# Side-chain swaps in a minibinder for HspQ

The target, the bacterial heat shock protein HspQ: MFAPGQLIQHLRFGYRGVIMDVDPTFQLTDEWYEQVARSRPPRDKPWYHVLVHDSDAITYVAERNLASDPSQEPIRHPVLSQFFDEFRDGRYCSSRSIN

The starting binder, 89 residues long: MISLSELLRAFIAAFRRARRSGRRRDWRRAFRLLVELQFRAARSRDEDERARVAQEAHEARARFFSGFARTGRAADIARAFDYDPRLND

Structure prediction before any mutation:
Amino acid sequence: MFAPGQLIQHLRFGYRGVIMDVDPTFQLTDEWYEQVARSRPPRDKPWYHVLVHDSDAITYVAERNLASDPSQEPIRHPVLSQFFDEFRDGRYCSSRSIN
Amino acid sequence: MISLSELLRAFIAAFRRARRSGRRRDWRRAFRLLVELQFRAARSRDEDERARVAQEAHEARARFFSGFARTGRAADIARAFDYDPRLND
């Protein structure tokens, strides 16, 4: 299970990113799942909102398709500073209250 | 059912709110609207509407992300909304 600020790698598509937020279970529609979640990952496990490295994309991804990012390098994303204000020991942290 | 244009405007409003507040709940709402917009745009059969929405989205993204790596072109709705099924899953 990943937490906000953790760096991850998408195992199917290879992109890096940082966890922005966590849904304990799948929260979009059945129709979206049928059309978009092509690997058919479990809905009863966590899904994550991810800020994609070197992109303005924010993606919704299943836990099964993620691993810890082995590089531990910083992420570039246009809204990163909205959520985090420090990068330390391979993860992002915030001194603010988390909503 | 609201139109693609109405859904885009709802997303833009939610995005502006999220940027002002910085709250994760506001970003979650903006994100859910973006995903819904991307999903409906990919399934729309009205090519003229898709083209208009793609252009408006491209212009909005350019304003929001000025100076950062900008992607997508007006005629590519998937790039304008960063819709690629391989990125979500």
């Amino acid at each position: 299970m990943f937490a906000p600020g953790q760096l991850i790698q998408h195992l199917r598509f290879g992109y890096r990113g940082v966890i922005m937020d966590v849904d304990p279970t799948f929260q979009l529609t059945d129709e979206w799942y049928e059309q978009v979640a092509r690997s058919r990952p479990p809905r009863d496990k966590p899904w994550y909102h991810v800020l994609v490295h070197d992109s303005d994309a924010i993606t919704y991804v299943a836990e099964r398709n993620l691993a810890s990012d082995p590089s531990q390098e910083p992420i570039r994303h246009p809204v990163l500073s909205q959520f985090f204000d420090e990068f330390r020991d391979g993860r992002y942290c915030s001194s603010r209250s988390i909503n | 059912m609201i139109s693609l244009s109405e859904l885009l405007r709802a997303f833009i409003a939610a995005f502006r709110r999220a940027r002002r507040s910085g709250r994760r709940r506001d970003w979650r709402r903006a994100f859910r609207l973006l995903v819904e917009l991307q999903f409906r745009a990919a399934r729309s059969r009205d090519e003229d509407e898709r083209a208009r929405v793609a252009q408006e989205a491209h212009e909005a993204r350019a304003r929001f992300f000025s100076g950062f790596a900008r992607t997508g072109r007006a005629a590519d709705i998937a790039r304008a909304f960063d819709y690629d099924p391989r990125l979500n899953d």

The binder's second helix lies across the target's strands, at Asp21, His49 and Ile58 to Tyr60, and reaches the target's helical Trp32 and Phe83. The binder's tail settles near target Arg12 and Tyr15. All structures and binding outcomes here are computed, not measured.

Each round alters the working design, the best so far. Residues belong to the binder unless assigned to the target.

## Round 1: R23Q/F31R/F68V/N88H

Arg23 grazes the target's Asn99, Phe31 covers its His49 and Ile58 to Tyr60, Phe68 meets its Pro78, and Asn88 hydrogen-bonds to its Tyr60 backbone. Does R23Q/F31R/F68V/N88H damage binding?

It does; predicted binding suffers, and the swaps are dropped. No reliable pose emerges. Putting charged arginine on a largely nonpolar patch may be costly, but any of the four could be responsible.

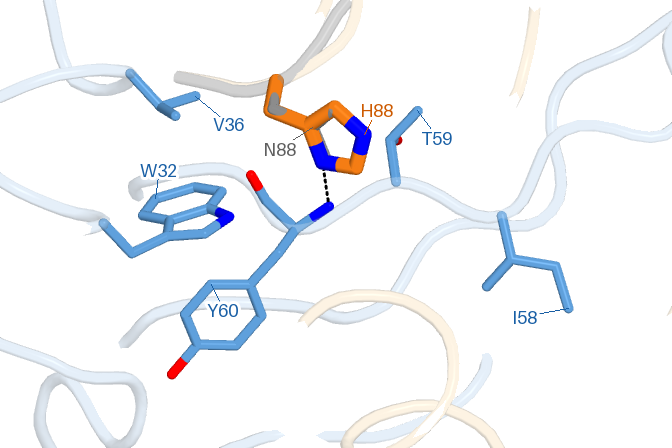
N88H beside target Trp32, Thr59 and Tyr60, with the old side chain gray, the new one orange and target residues blue. These views use one predicted model apiece and draw its polar contacts as dashes; some don't hold up in repeat predictions, and the text doesn't count them.

## Round 2: G22A/F31A/R61Y/Y83S

Gly22 and Tyr83 only brush the target, Phe31 covers its strands, and Arg61 forms a salt bridge with its Asp56. Is complex formation favoured or disfavoured by G22A/F31A/R61Y/Y83S?

Neither; the prediction is about the same, so the working design stands. Ala31 retains only target His49, while Tyr61 finds target Val79 and Arg32 pairs with target Asp23. These gains may offset the losses.

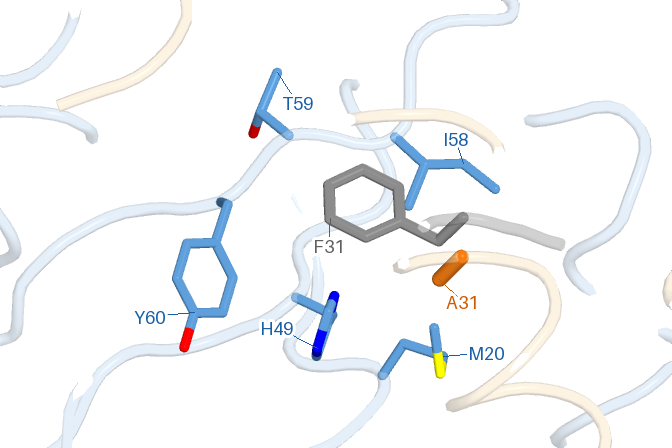
F31A near target His49, Ile58 and Tyr60.

## Round 3: V35H

Val35, in the second helix, rests against the target's Trp32. Would V35H hurt how the binder sticks?

No, it is predicted to help greatly, and it enters the working design. His35 packs against target Leu28, Thr59 and Tyr60, and Arg32 gains a salt bridge to target Asp23. The longer, flat side chain probably fills space that valine cannot reach.

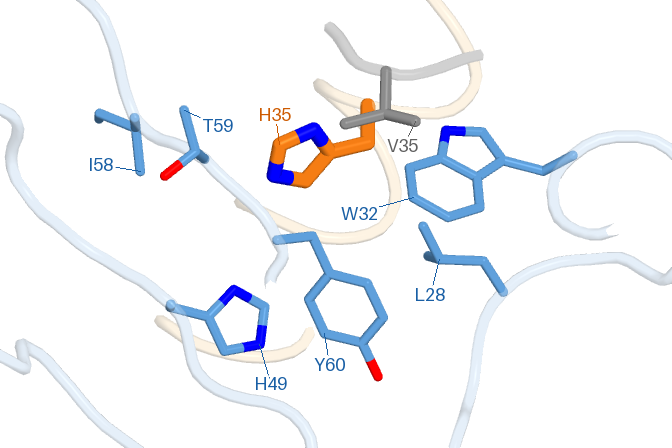
V35H among target Leu28, Trp32, Thr59 and Tyr60.

## Round 4: W27Y/R70A/D84S/N88S

Trp27 lies against the target's Gln82 and Phe83, and Asn88 against its Trp32 and Thr59. Arg70 and Asp84 make no lasting contact. Is the W27Y/R70A/D84S/N88S variant a poorer binder?

No, it is a better one in the prediction, and all four swaps carry forward. Tyr27 keeps target Phe83, Ser88 keeps the hydrogen bond to the target's Tyr60 backbone, and Ser84 adds one to its Ile58 backbone. His35 now hydrogen-bonds to target His49. Small hydroxyl groups may suit the exposed strand, though no swap is tested alone.

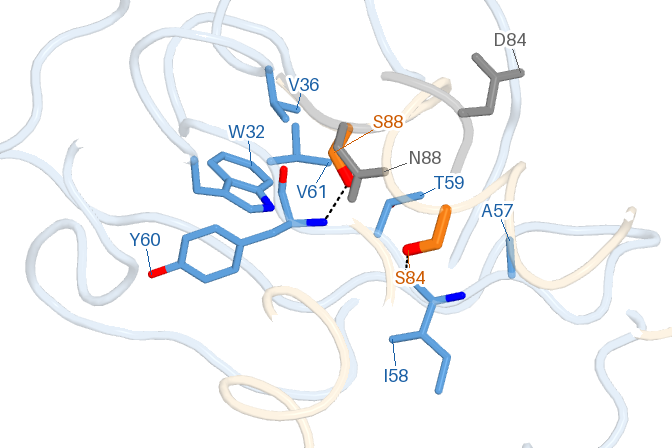
N88S and D84S beside target Trp32, Ile58 and Tyr60.

## Round 5: F31V/R86F/D89F

Phe31 now sits on the target's Met20, Ile58 and Phe83, and Arg86 skims its Phe13. Terminal Asp89 pairs with target Arg12 and hydrogen-bonds to target Ser39 and Asn65, among others. Which binds more tightly, F31V/R86F/D89F or the working design?

The working design, by a wide predicted margin, so it stays. The pose shifts, Val31 holds only target Ile58, and Phe86 leans on target Phe13. Phe89 loses the salt bridge and several hydrogen bonds, a plausible cost of putting a nonpolar ring in a polar site.

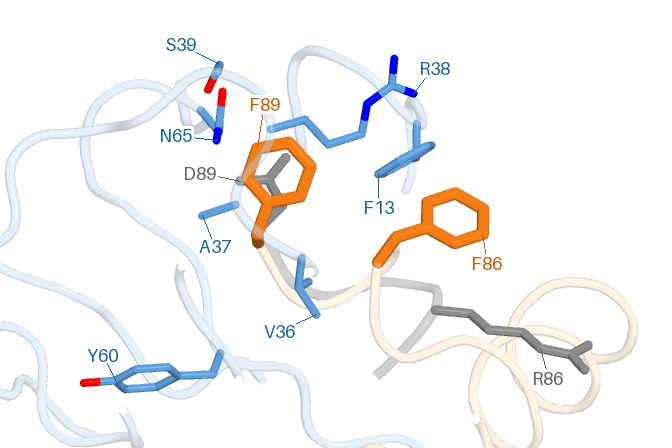
D89F and R86F near target Phe13, Ser39 and Asn65.

## Round 6: H35S

His35 nestles among the target's Leu28 and Ile58 to Tyr60 and hydrogen-bonds to its His49. Does H35S give the target a stronger partner?

No, a far weaker one is predicted, and histidine stays. Ser35 makes only glancing contacts. Polarity alone seems insufficient without the ring's reach.

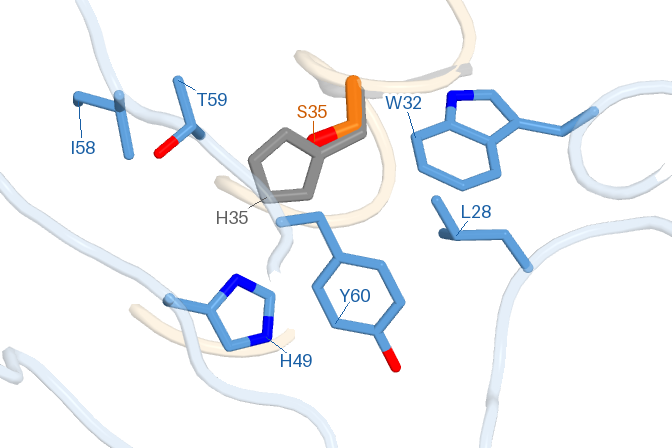
H35S among target Leu28, His49 and Tyr60.

## Round 7: R32A/H35A/R86Q

Arg32 pairs with the target's Asp23 and lies along its Gln27 and Leu28. His35 fills the neighbouring hollow, and Arg86 grazes target Phe13. Does R32A/H35A/R86Q damage binding?

It does; predicted binding suffers severely, and the set is discarded. The variant finds no dependable pose. Shortening residue 35 fits the serine result, and the missing Arg32 charge may add to the harm.

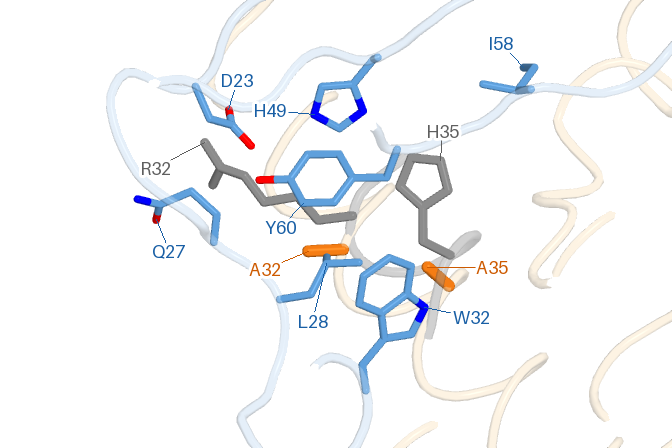
H35A and R32A near target Asp23, Leu28 and His49.

## Round 8: R28E/S66Y/D89A

Arg28 bridges the target's Asp21 and Asp23, Ser66 brushes its Ser81 and Gln82, and Asp89 pairs with its Arg12. Is complex formation favoured or disfavoured by R28E/S66Y/D89A?

Strongly disfavoured in the prediction, so nothing is kept. No pose can be trusted. Glu28 would face like charges and Ala89 cannot form a salt bridge, but their costs cannot be separated from that of Tyr66.

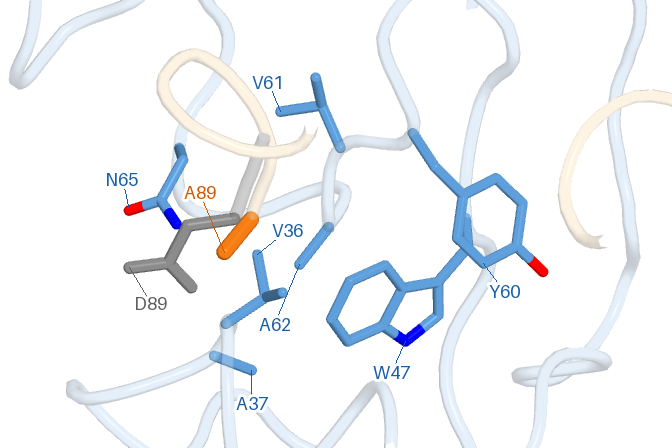
D89A near target Ala37, Tyr60 and Asn65.

## Round 9: H35L/F65L

His35 both packs and hydrogen-bonds at the target's strands, while loop residue Phe65 touches its Val79 and Gln82. Would H35L/F65L hurt how the binder sticks?

Yes, it is predicted to hurt, and both swaps are dropped. Leu35 still meets target Leu28 and Tyr60 but cannot hydrogen-bond to target His49, and Leu65 loses steady contact. Nonpolar bulk may replace only part of what histidine offers, though the change at 65 clouds the comparison.

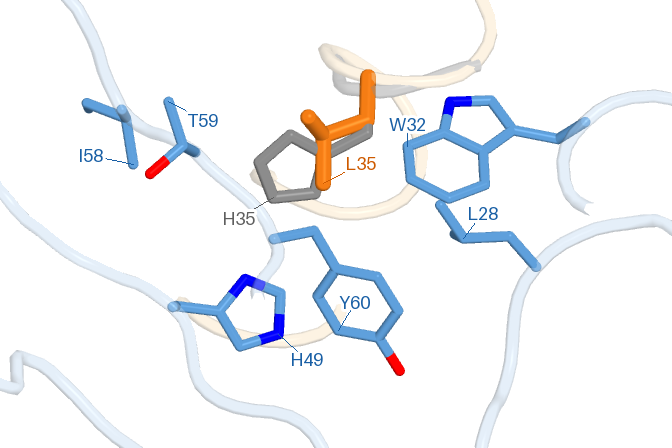
H35L among target Leu28, His49 and Tyr60.

## Round 10: R32F/E36D/L87F

Arg32 pairs with the target's Asp23, Glu36 hydrogen-bonds to its Thr29, and Leu87 lies on its Tyr15. Is the R32F/E36D/L87F variant a poorer binder?

Yes, far poorer as modelled, so the working design stands. Phe32 packs but forms no salt bridge, the shorter Asp36 loses its hold, and His35 loses its bond to target His49. Phe87 adds target Phe13, yet extra packing apparently cannot repay the lost polar links.

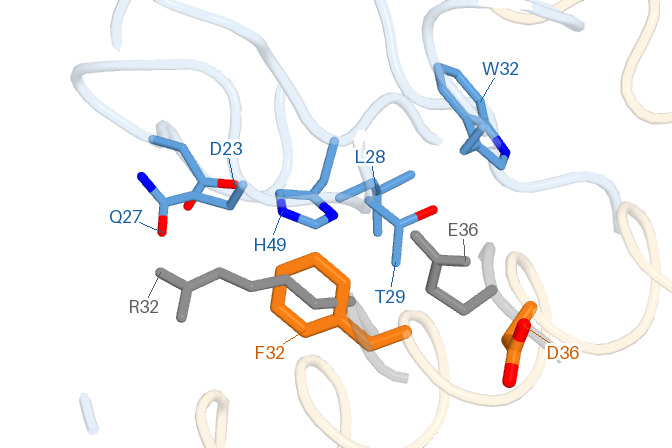
R32F and E36D near target Asp23, Leu28 and Thr29.

## Round 11: R29H/F68L

Arg29 has no stable target contact, and Phe68, in the fourth helix, touches the target's Asp56, Pro78 and Val79. Which binds more tightly, R29H/F68L or the working design?

The variant is predicted to, and it becomes the working design. His29 remains out of contact, while Leu68 keeps target Pro78 and Val79. Leucine appears sufficient for this nonpolar patch, but the contacts do not explain the gain.

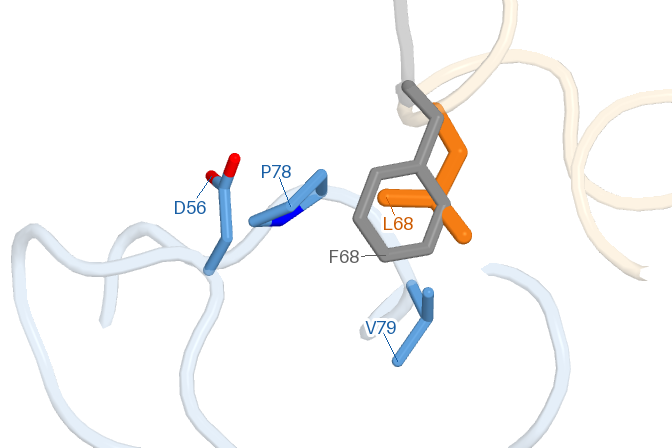
F68L beside target Asp56, Pro78 and Val79.

## Round 12: M1R/F39S/Y83E

Met1 grazes the target's Glu31 and Tyr83 its Ala57, while Phe39 lies on its helix at Glu31, Trp32, Gln35 and Val36. Does M1R/F39S/Y83E give the target a stronger partner?

Yes, a stronger one is predicted, and all three swaps carry forward. Arg1 forms a salt bridge with target Glu31, and Glu83 hydrogen-bonds to target Ser55. Ser39 gives up most of the packing, which the new polar links may outweigh.

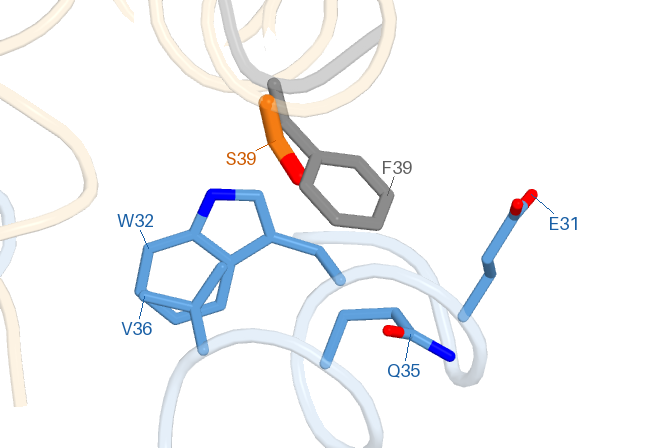
F39S beside target Glu31, Trp32, Gln35 and Val36.

## Round 13: A80S

Ala80, in the fifth helix, rests against the target's Asp56. Does A80S damage binding?

It does; predicted binding suffers badly, and alanine stays. Ser80 makes no lasting contact, and Phe65 and Leu68 lose target Phe83 and Val79 respectively, though new contacts appear elsewhere. Serine favours helices less than alanine and may unsettle this region, but the contacts hardly explain so large a drop.

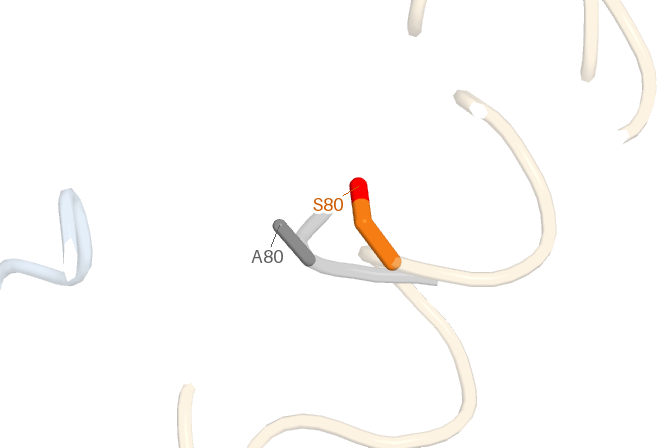
A80S, with the old binder laid onto the new pose and no target residue close enough to draw.

## Round 14: R28Q

Arg28 packs against the target's Asp21 and forms a salt bridge with it. Is complex formation favoured or disfavoured by R28Q?

Strongly disfavoured in the prediction, so arginine stays. No convincing pose remains. Glutamine is polar but neutral, so this lone swap suggests that the acidic strand needs a positive partner, consistent with the round containing R28E.

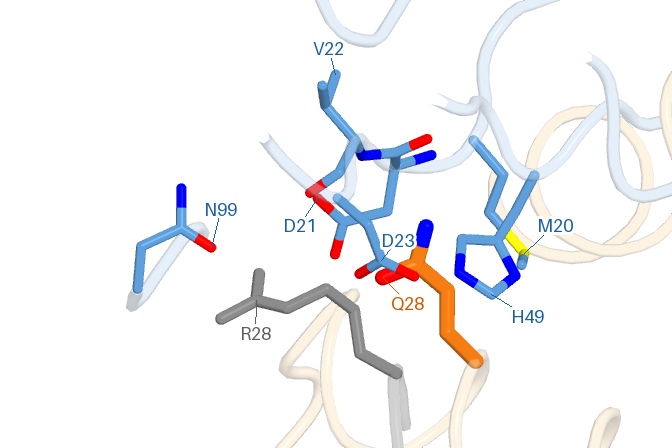
R28Q near target Asp21 and Asp23, with the variant laid onto the earlier design's pose.

## Round 15: F11M/P85I

Phe11, in the first helix, has no steady target contact, and Pro85 just reaches the target's Val36. Would F11M/P85I hurt how the binder sticks?

Yes, it is predicted to hurt a great deal, and neither swap is kept. Ile85 packs against target Val36 and Met11 stays out of contact, while Arg43 loses its salt bridge to target Glu31. Either swap might disturb the binder's own shape; the contacts leave the cause uncertain.

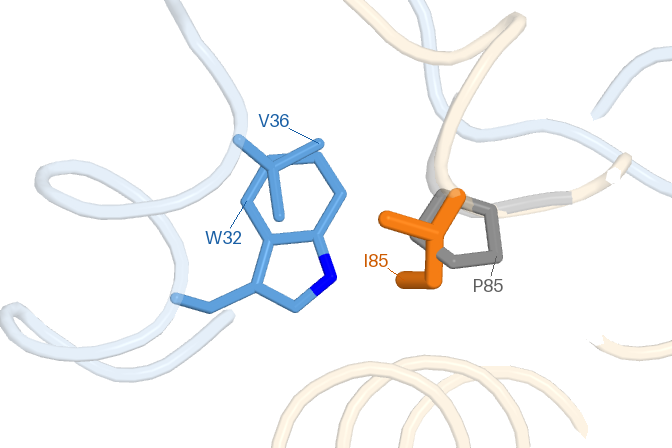
P85I beside target Trp32 and Val36.

## Round 16: A42S

Ala42, in the second helix, makes no lasting contact with the target. Is the A42S variant a poorer binder?

No, it is predicted to be about equivalent, and the working design stands. Ser42 also stays clear of the target, which probably explains the tolerance.

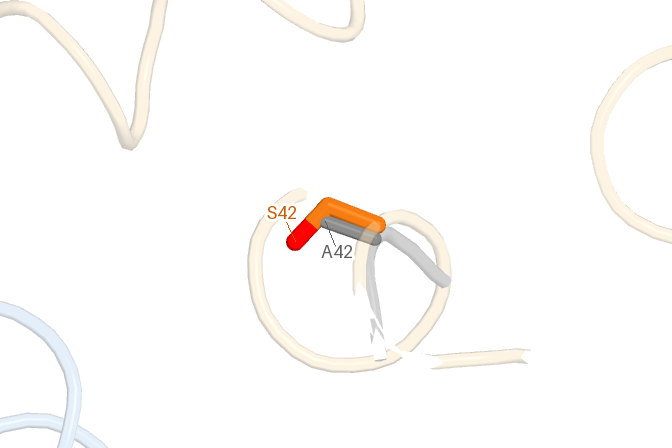
A42S, with no target residue close enough to draw.

## What HspQ wants from a binder

The best design combines V35H, W27Y/R70A/D84S/N88S, R29H/F68L and M1R/F39S/Y83E. It is predicted to bind far better than the start, with a confidently modelled interface.

Its sequence: RISLSELLRAFIAAFRRARRSGRRRDYRHAFRLLHELQSRAARSRDEDERARVAQEAHEARARFFSGLAATGRAADIARAFDESPRLSD

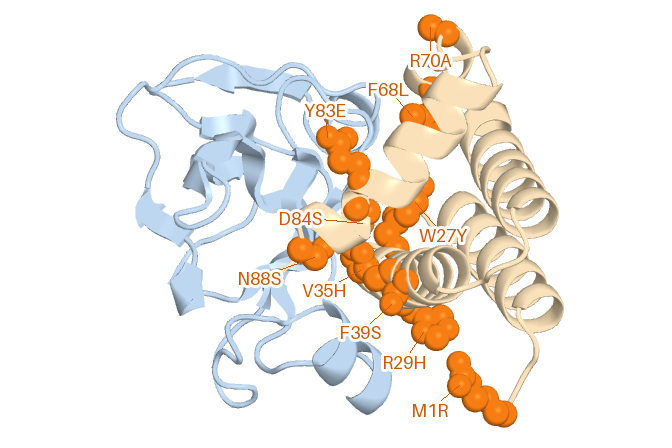
The final complex, with the target pale blue, the binder pale orange and side chains that differ from the start as orange spheres.

Single swaps give the clearest guidance. The predictions favour histidine at 35, packing between target Leu28 and Tyr60 and hydrogen-bonding to target His49. They also favour arginine at 28, facing target Asp21, and alanine over serine at 80.

Grouped swaps give less certain support for Arg32 opposite target Asp23, Glu36 reaching target Thr29, Arg1 and Arg43 beside target Glu31, and Asp89 against target Arg12. Serines at 84 and 88 suit the target's strand backbone. Tyr27, Phe31, Phe65 and Leu68 cover its nonpolar surface, although alanine at 31 is tolerated in one early combination and the ring at 39 can be spared.

The predictions argue against shrinking residue 35, removing the charges at 28, 32 or 89, shortening Glu36, or changing Phe11 and Pro85 together. On this target, added nonpolar packing does not appear to make up for lost salt bridges and hydrogen bonds.